User: What surface of the target does this minibinder cover?

The target is a DUF2199 domain-containing protein from Alphaproteobacteria: MAKASSEPLSLDWGFGLPDEVFALPEAELDAQVRYDDDLCQWGDRYFIRCILPVPLKGQDDYFGWGAWAEVEAEVFQRYLDLYEEDGREEPAHPAKLANRLAPYPGTTLGTRLLIQFQTPDERPTLTLLEGDKSRLAEEQREGIDAARHHEILAVLEG

The starting binder is: LLEGSRVLFPLPYRSQDDGEWYLFIIYEDEDGDRYMAKYRLDDDDDDDDDDLELVEKREIRERR

The predicted pose of the binder on its target:
């Protein structure tokens, strides 16, 4: 039997901004970007803070990436319209992942996915497209075991 | 309009539900509490002074 850790594994990892916005010089960020914890506008580009869940095998839980998704303006405006309403009946909308998730090969920046609005107390969720064969998409569909969970955290903390 | 508060995210937009224009605002008050406020932008009728009507305000809690 494997030894239990003295602390539970972290169940999430969050990004404060979309990667391309974070890379801006401070003066350009201050002049061109509006953002808070949930919303980001950079010129005519719009981003929403979401959760990209990766199920944990053998548990009724997931590892949650607090990641940004880039959406078209009309999807962003729809999100504002529903900001305080139950959005679960909305169809999923196209989006692109706006952060690089370091434990995955290549870059995840720009990966096409779907955004599903949720209740006002929950962030929208991101789902990789069904035909996506990347490791991220496979792990989101199938889940990760404890060894992979440890490996992901070691990469993020290292 | 939001005396003593720090505006974090202001955006005018047009609602797809009713076709009306709104000003959507996320702001932080002096105690550090965050709110969403939504104001309806009325037509330009100079007869009265109701350019902005507060239609919704809610304290933002941490999301999961």

Advisor: It covers a hydrophobic patch formed by the target's L39, F76, L80 and Y83, edged by the acidic D36, D37, D81 and E84. The binder's sheet lies across it, and its tail reaches the target loop from P120 to R123. All structures and outcomes here are computed, and none has been measured.

User: What does S5K do?

Advisor: The binder's S5 sits in a loop with no lasting target contact. The variant scores level with the starting design, which remains the reference, the best design so far. Lysine also stays clear of the target, which probably explains the tie.

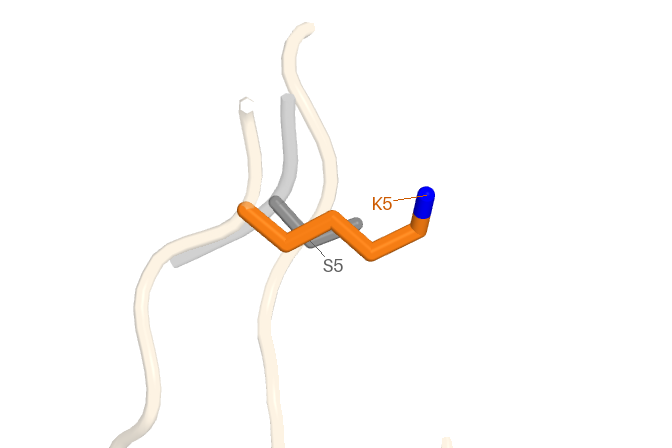
S5K is shown with the old side chain gray and the new one orange; target residues, blue elsewhere, are too distant to appear. Only one of the repeated predictions is pictured each time, with dashes for its possible hydrogen bonds; the text counts only contacts that most of the models share.

User: What about R34P/R64N?

Advisor: The binder's R34, in strand 3, forms a salt bridge with target D37, while its R64 pairs backbone to backbone with target D121 and R123. This variant scores far below the reference. N64 keeps those backbone bonds, but P34 loses touch with the target. Proline removes a charge and suits strands poorly, so it is the likelier cause, though neither substitution is tested alone.

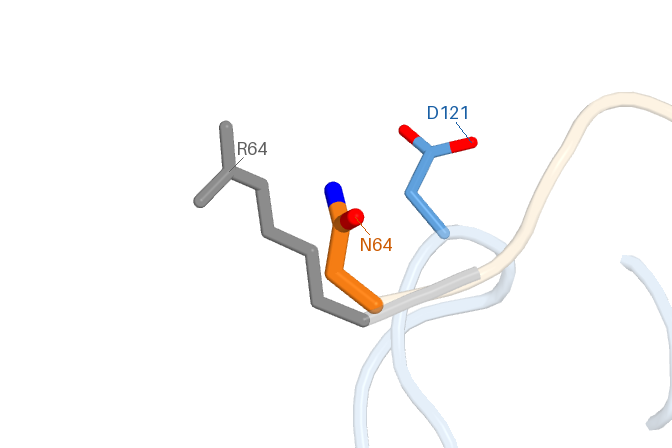
R64N is shown beside target D121.

User: And Y13E?

Advisor: Y13, in binder strand 1, rests against the target's Q77, L80 and D81 and hydrogen-bonds to D81. Glutamate scores far below the reference, and the binder cannot be placed reliably. The substitution plausibly sacrifices aromatic packing while bringing a negative charge next to D81.

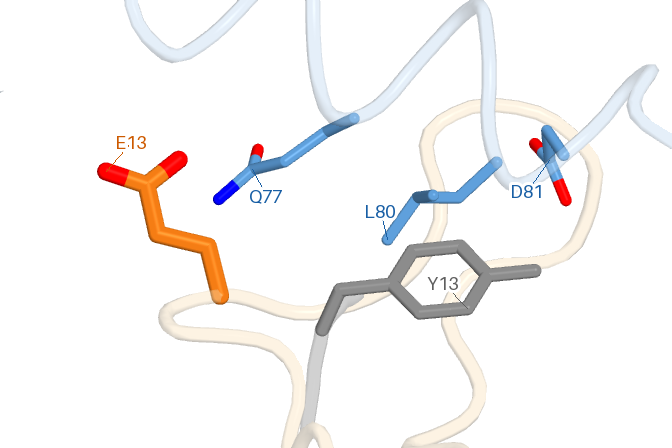
Y13E is laid onto the earlier pose beside target Q77, L80 and D81.

User: How does K38R fare?

Advisor: From strand 3, the binder's K38 hydrogen-bonds to the backbone of target L80 and D81. Arginine scores above the reference and is carried forward. It keeps only the L80 bond, while binder F9 gains contact with target D36, binder R63 settles against target P120, and binder L11 leaves L80. These shifts do not clearly explain the gain.

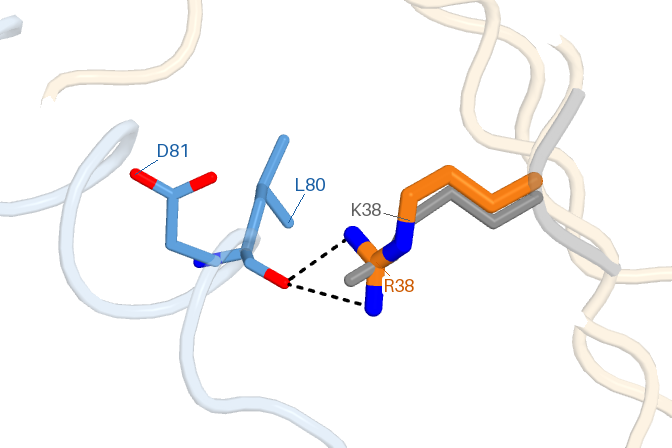
K38R is shown with target L80 and D81.

User: What happens with R14Y/R63F?

Advisor: The binder's R14, in strand 1, only grazes target Q77. Its tail residue R63 hydrogen-bonds to target Y79 and the backbone of Y83 and P120. The pair scores far below the reference, with no dependable placement. Phenylalanine cannot make those side-chain bonds, but either substitution could be responsible.

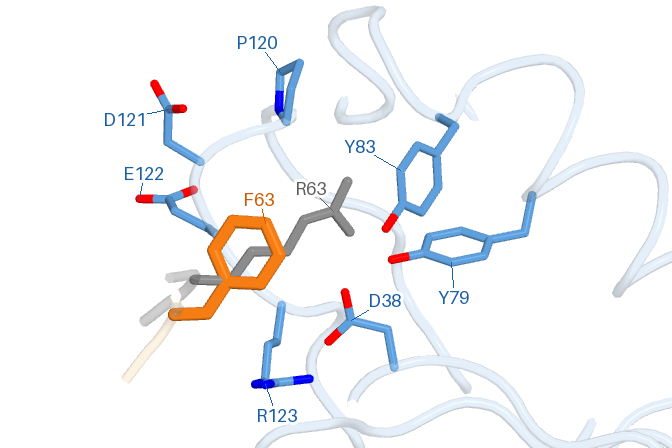
R63F is shown among target D38, Y79, Y83 and P120 to R123.

User: And F9I/S15N?

Advisor: Both lie in binder strand 1, where F9 nestles among the target's R34, Y35, D36, L39, C40 and F76, and S15 hydrogen-bonds to target D81. The result scores far below the reference. I9 no longer reaches L39, C40 or F76, and N15 merely brushes D81. Lost burial and the lost hydrogen bond may both matter.

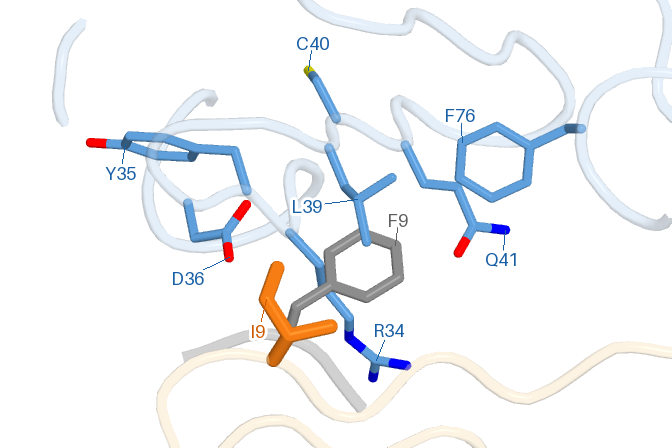
F9I is shown with target residues including R34, Y35, L39 and F76.

User: What does R58E/R63A do?

Advisor: The binder's R58, in strand 4, leans on target E84, and its R63 bonds to target Y79, Y83 and P120. The variant scores about the same as the reference and is not kept. E58 still meets E84, A63 only skims target R123, and binder R64 loses its backbone bonds. New contact between binder I60 and target Y83 may compensate, or the tail's bonds may be dispensable.

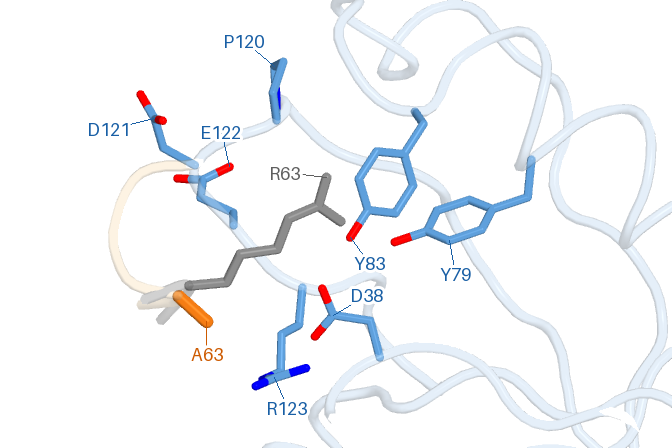
R63A is shown near target D38, Y79, Y83 and P120 to R123.

User: What about S15Y/Q16H?

Advisor: Binder S15 and the backbone of the adjoining loop residue Q16 both hydrogen-bond to target D81, and Q16 also contacts target E74 and R78. Together the substitutions score far below the reference and leave the binding position uncertain. Tyrosine may be too bulky for serine's place against the helix, though histidine could contribute.

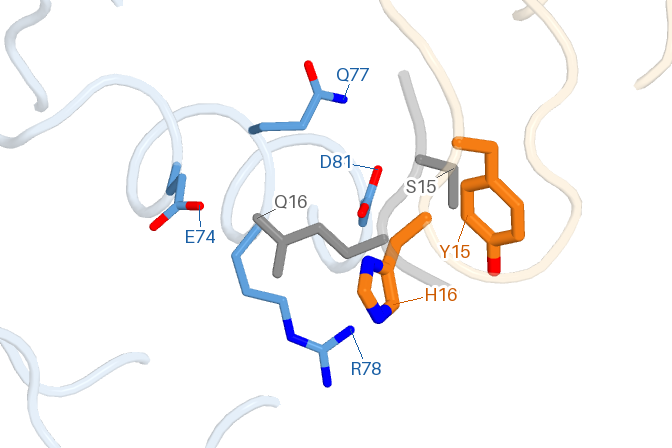
S15Y/Q16H is shown with target E74, Q77, R78 and D81.

User: How does I26V fare?

Advisor: I26, in binder strand 2, sits against target Y83. Valine scores below the reference. It touches target D36 instead, suggesting that the shorter side chain cannot cover the aromatic ring.

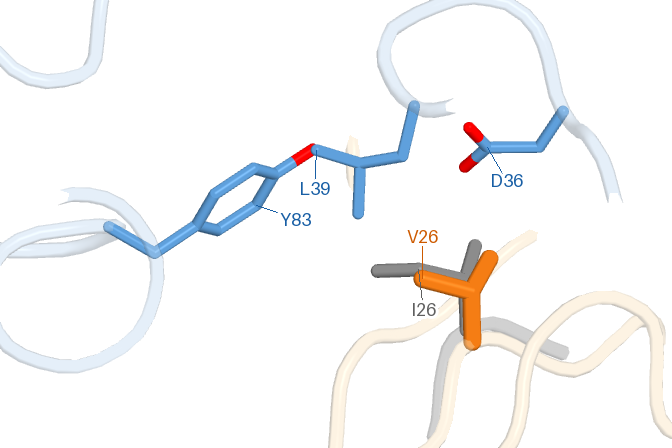
I26V is shown with target D36, L39 and Y83.

User: And F24W?

Advisor: Also in strand 2, binder F24 covers the target's L39, L80 and Y83. With tryptophan, the design scores far below the reference, and no trustworthy arrangement emerges. The larger ring probably overfills this hydrophobic site.

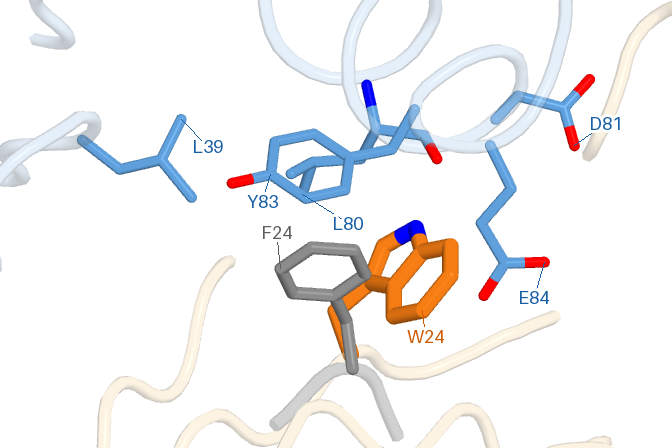
F24W is shown among target L39, L80, D81, Y83 and E84.

User: What happens with R63K?

Advisor: The binder's R63 lies along target Y83, P120, D121 and R123 and hydrogen-bonds to Y79. Lysine scores above it, so the reference now carries K38R/R63K. K63 keeps the bond to the P120 backbone, gives up those to Y79 and Y83, and adds contact with target D38 and E122. A flexible positive side chain may fit these acidic surroundings well, although the tie for R58E/R63A suggests the charge is not essential.

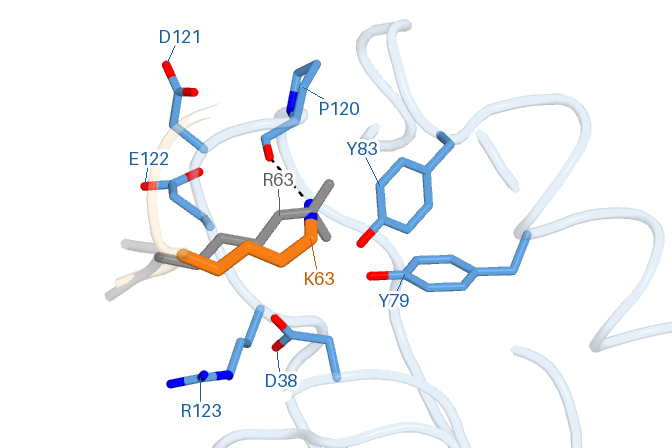
R63K is shown with target D38, Y79, Y83 and P120 to R123.

User: What does D17S do?

Advisor: The binder's loop residue D17 forms a salt bridge with target R78 but lies near the like-charged D81. Serine scores far below the reference. It hydrogen-bonds to D81 through both side chain and backbone. The salt bridge is gone, but that need not be the cause.

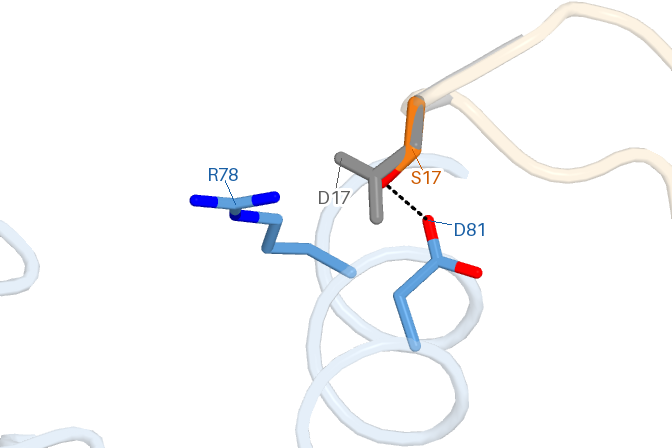
D17S is shown with target R78 and D81.

User: And E56P?

Advisor: E56, in binder strand 4, makes only glancing contact with target E84. The variant scores far below the reference. P56 has no stable contact, binder K57 and R58 form new salt bridges, and binder K63 leaves target D38 and Y83. Proline may distort the strand and displace the tail beyond it.

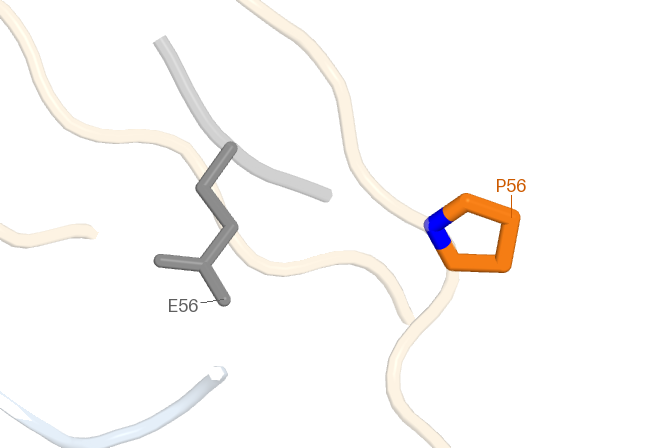
E56P is shown with the old binder laid onto the new pose and no target residue near enough to draw.

User: What about D17T?

Advisor: The binder still has D17, paired with target R78 and close to D81. Threonine scores on a par with the reference, which stands. It hydrogen-bonds to both R78 and D81, so the salt bridge appears replaceable. Its branched shape may be what separates it from serine.

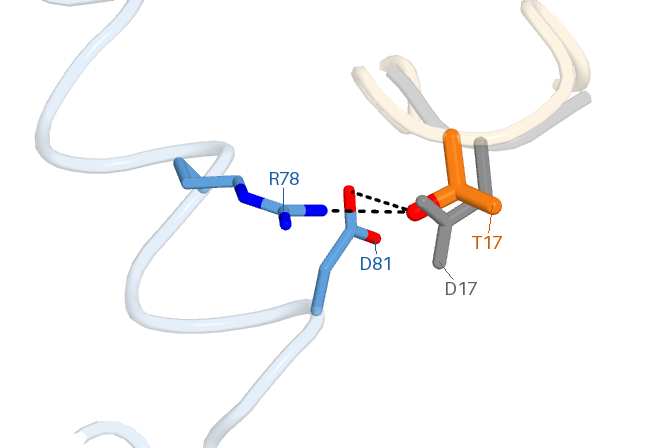
D17T is shown beside target R78 and D81.

User: What happens with L11P?

Advisor: L11, in binder strand 1, lies against target F76. Proline scores far below the reference, and the prediction settles on no clear position for the binder. It probably disrupts the strand that also presents F9, Y13 and S15 to the target.

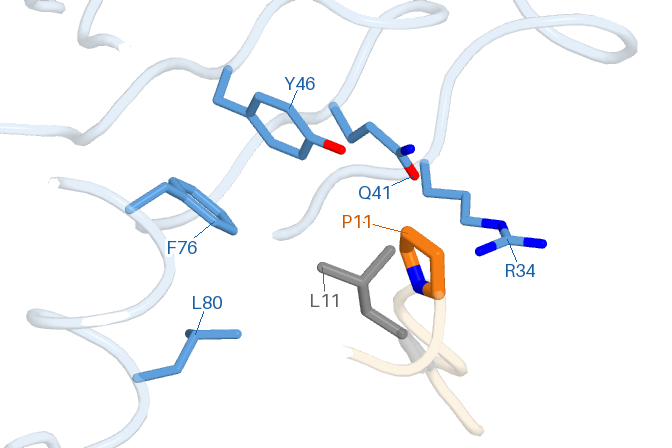
L11P is laid onto the earlier pose near target R34, Q41, Y46, F76 and L80.

User: How does P10I/D17I fare?

Advisor: Binder P10, in strand 1, scarcely contacts target R34 in the reference, and binder D17 pairs with target R78. This variant scores above the reference and replaces it. I10 makes a backbone hydrogen bond to target R34, I17 rests on target D81 and bonds to it through its backbone, and binder R58 gains a salt bridge with target E85. Replacing proline may regularize the strand, while isoleucine at 17 adds packing and is branched like threonine. Either could account for the gain.

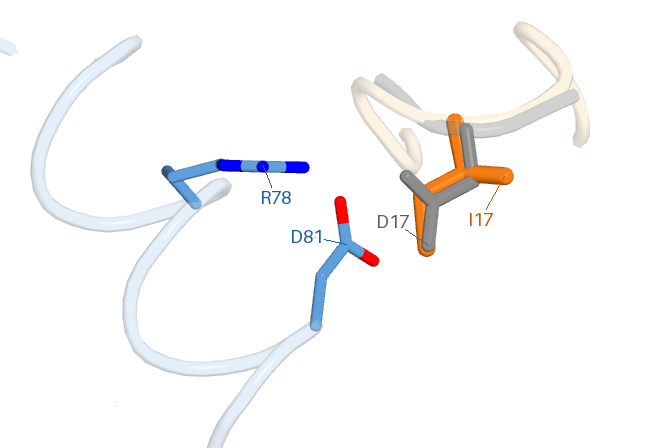
D17I is shown with target R78 and D81.

User: And L11Y/R58H?

Advisor: Binder L11 now touches the target's R34 and F76, while binder R58 hydrogen-bonds to the backbone of target E84 and pairs with E85. The combination scores below the reference. Y11 spreads over target Q41, Y46, F76, Q77 and L80, hydrogen-bonding to Y46 and Q77, whereas H58 only leans on E84. The lost bonds at 58 may outweigh the new contacts, or tyrosine may crowd its site, since binder Q16 also leaves Q77.

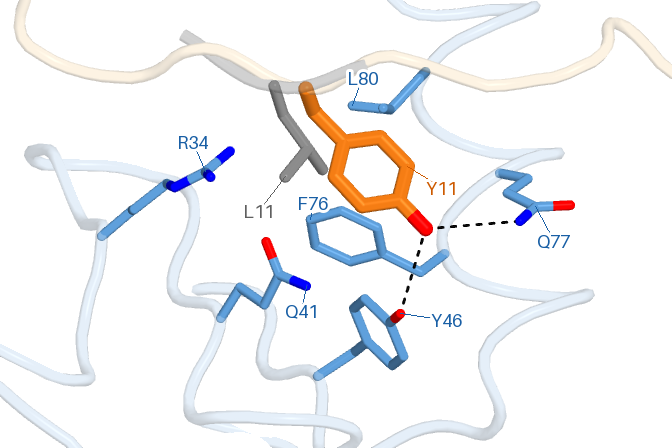
L11Y is shown among target R34, Q41, Y46, F76, Q77 and L80.

User: What does D51K do?

Advisor: D51 lies in a binder loop without persistent target contact. Reversing its charge scores even with the reference, which is retained. K51 does not engage the target either, so charge here seems to matter little.

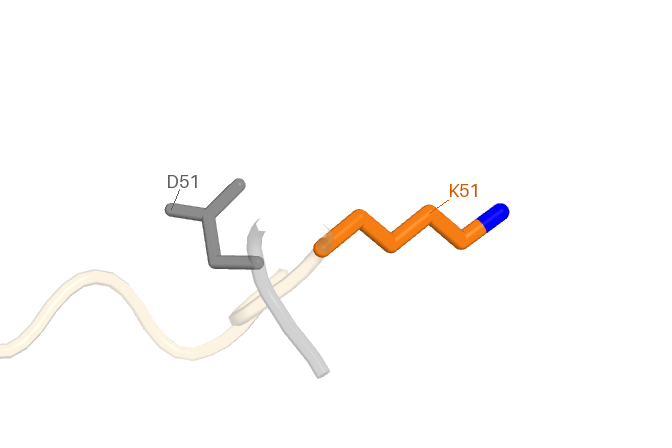
D51K is shown with no target residue close enough to draw.

User: What about D42P/E59Q?

Advisor: The binder's D42 is a loop residue with no regular target contact, and its E59, in strand 4, just grazes target E84. The variant scores much like the reference and is not adopted. Neither new residue holds on to the target. Proline is probably tolerated here because it falls outside the strands and the interface.

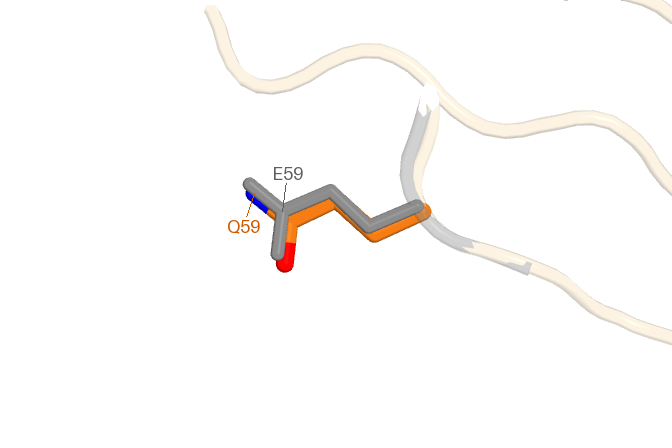
E59Q is shown with no target residue near enough to appear.

User: Which design is best overall?

Advisor: It carries P10I/D17I/K38R/R63K, scores far above the starting design and has a confidently predicted interface.

Its sequence is: LLEGSRVLFILPYRSQIDGEWYLFIIYEDEDGDRYMARYRLDDDDDDDDDDLELVEKREIREKR

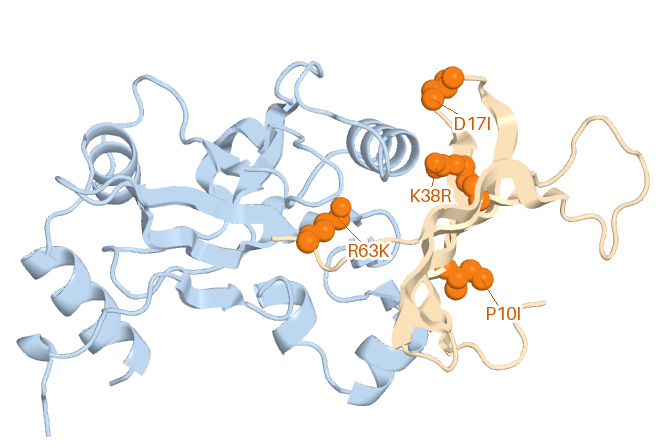
The final complex is shown with the target pale blue, the binder pale orange and the side chains of P10I/D17I/K38R/R63K as orange spheres.

User: What does this target want from a binder?

Advisor: The predictions favor a closely fitted hydrophobic face over the target's L39, F76, L80 and Y83. On the binder, that means phenylalanine at 9 and 24, leucine at 11, tyrosine at 13 and isoleucine at 26. Size appears to matter in both directions, since enlarging 24 and shortening 26 each score lower.

Around target D81, they favor hydrogen bonds from binder Y13, a small S15 and the following loop's backbone, with isoleucine at 17 alongside isoleucine at 10. Toward the acidic rim, the best design has arginine at binder positions 34, 38 and 58 and lysine at 63, though only the choices at 38 and 63 are supported by single substitutions.

The predictions argue against introducing proline into the binder's strands, an acid at 13, serine at 17 and probably added bulk at 15. Substitutions at the binder's loop positions 5, 42 and 51, clear of the target, make little difference.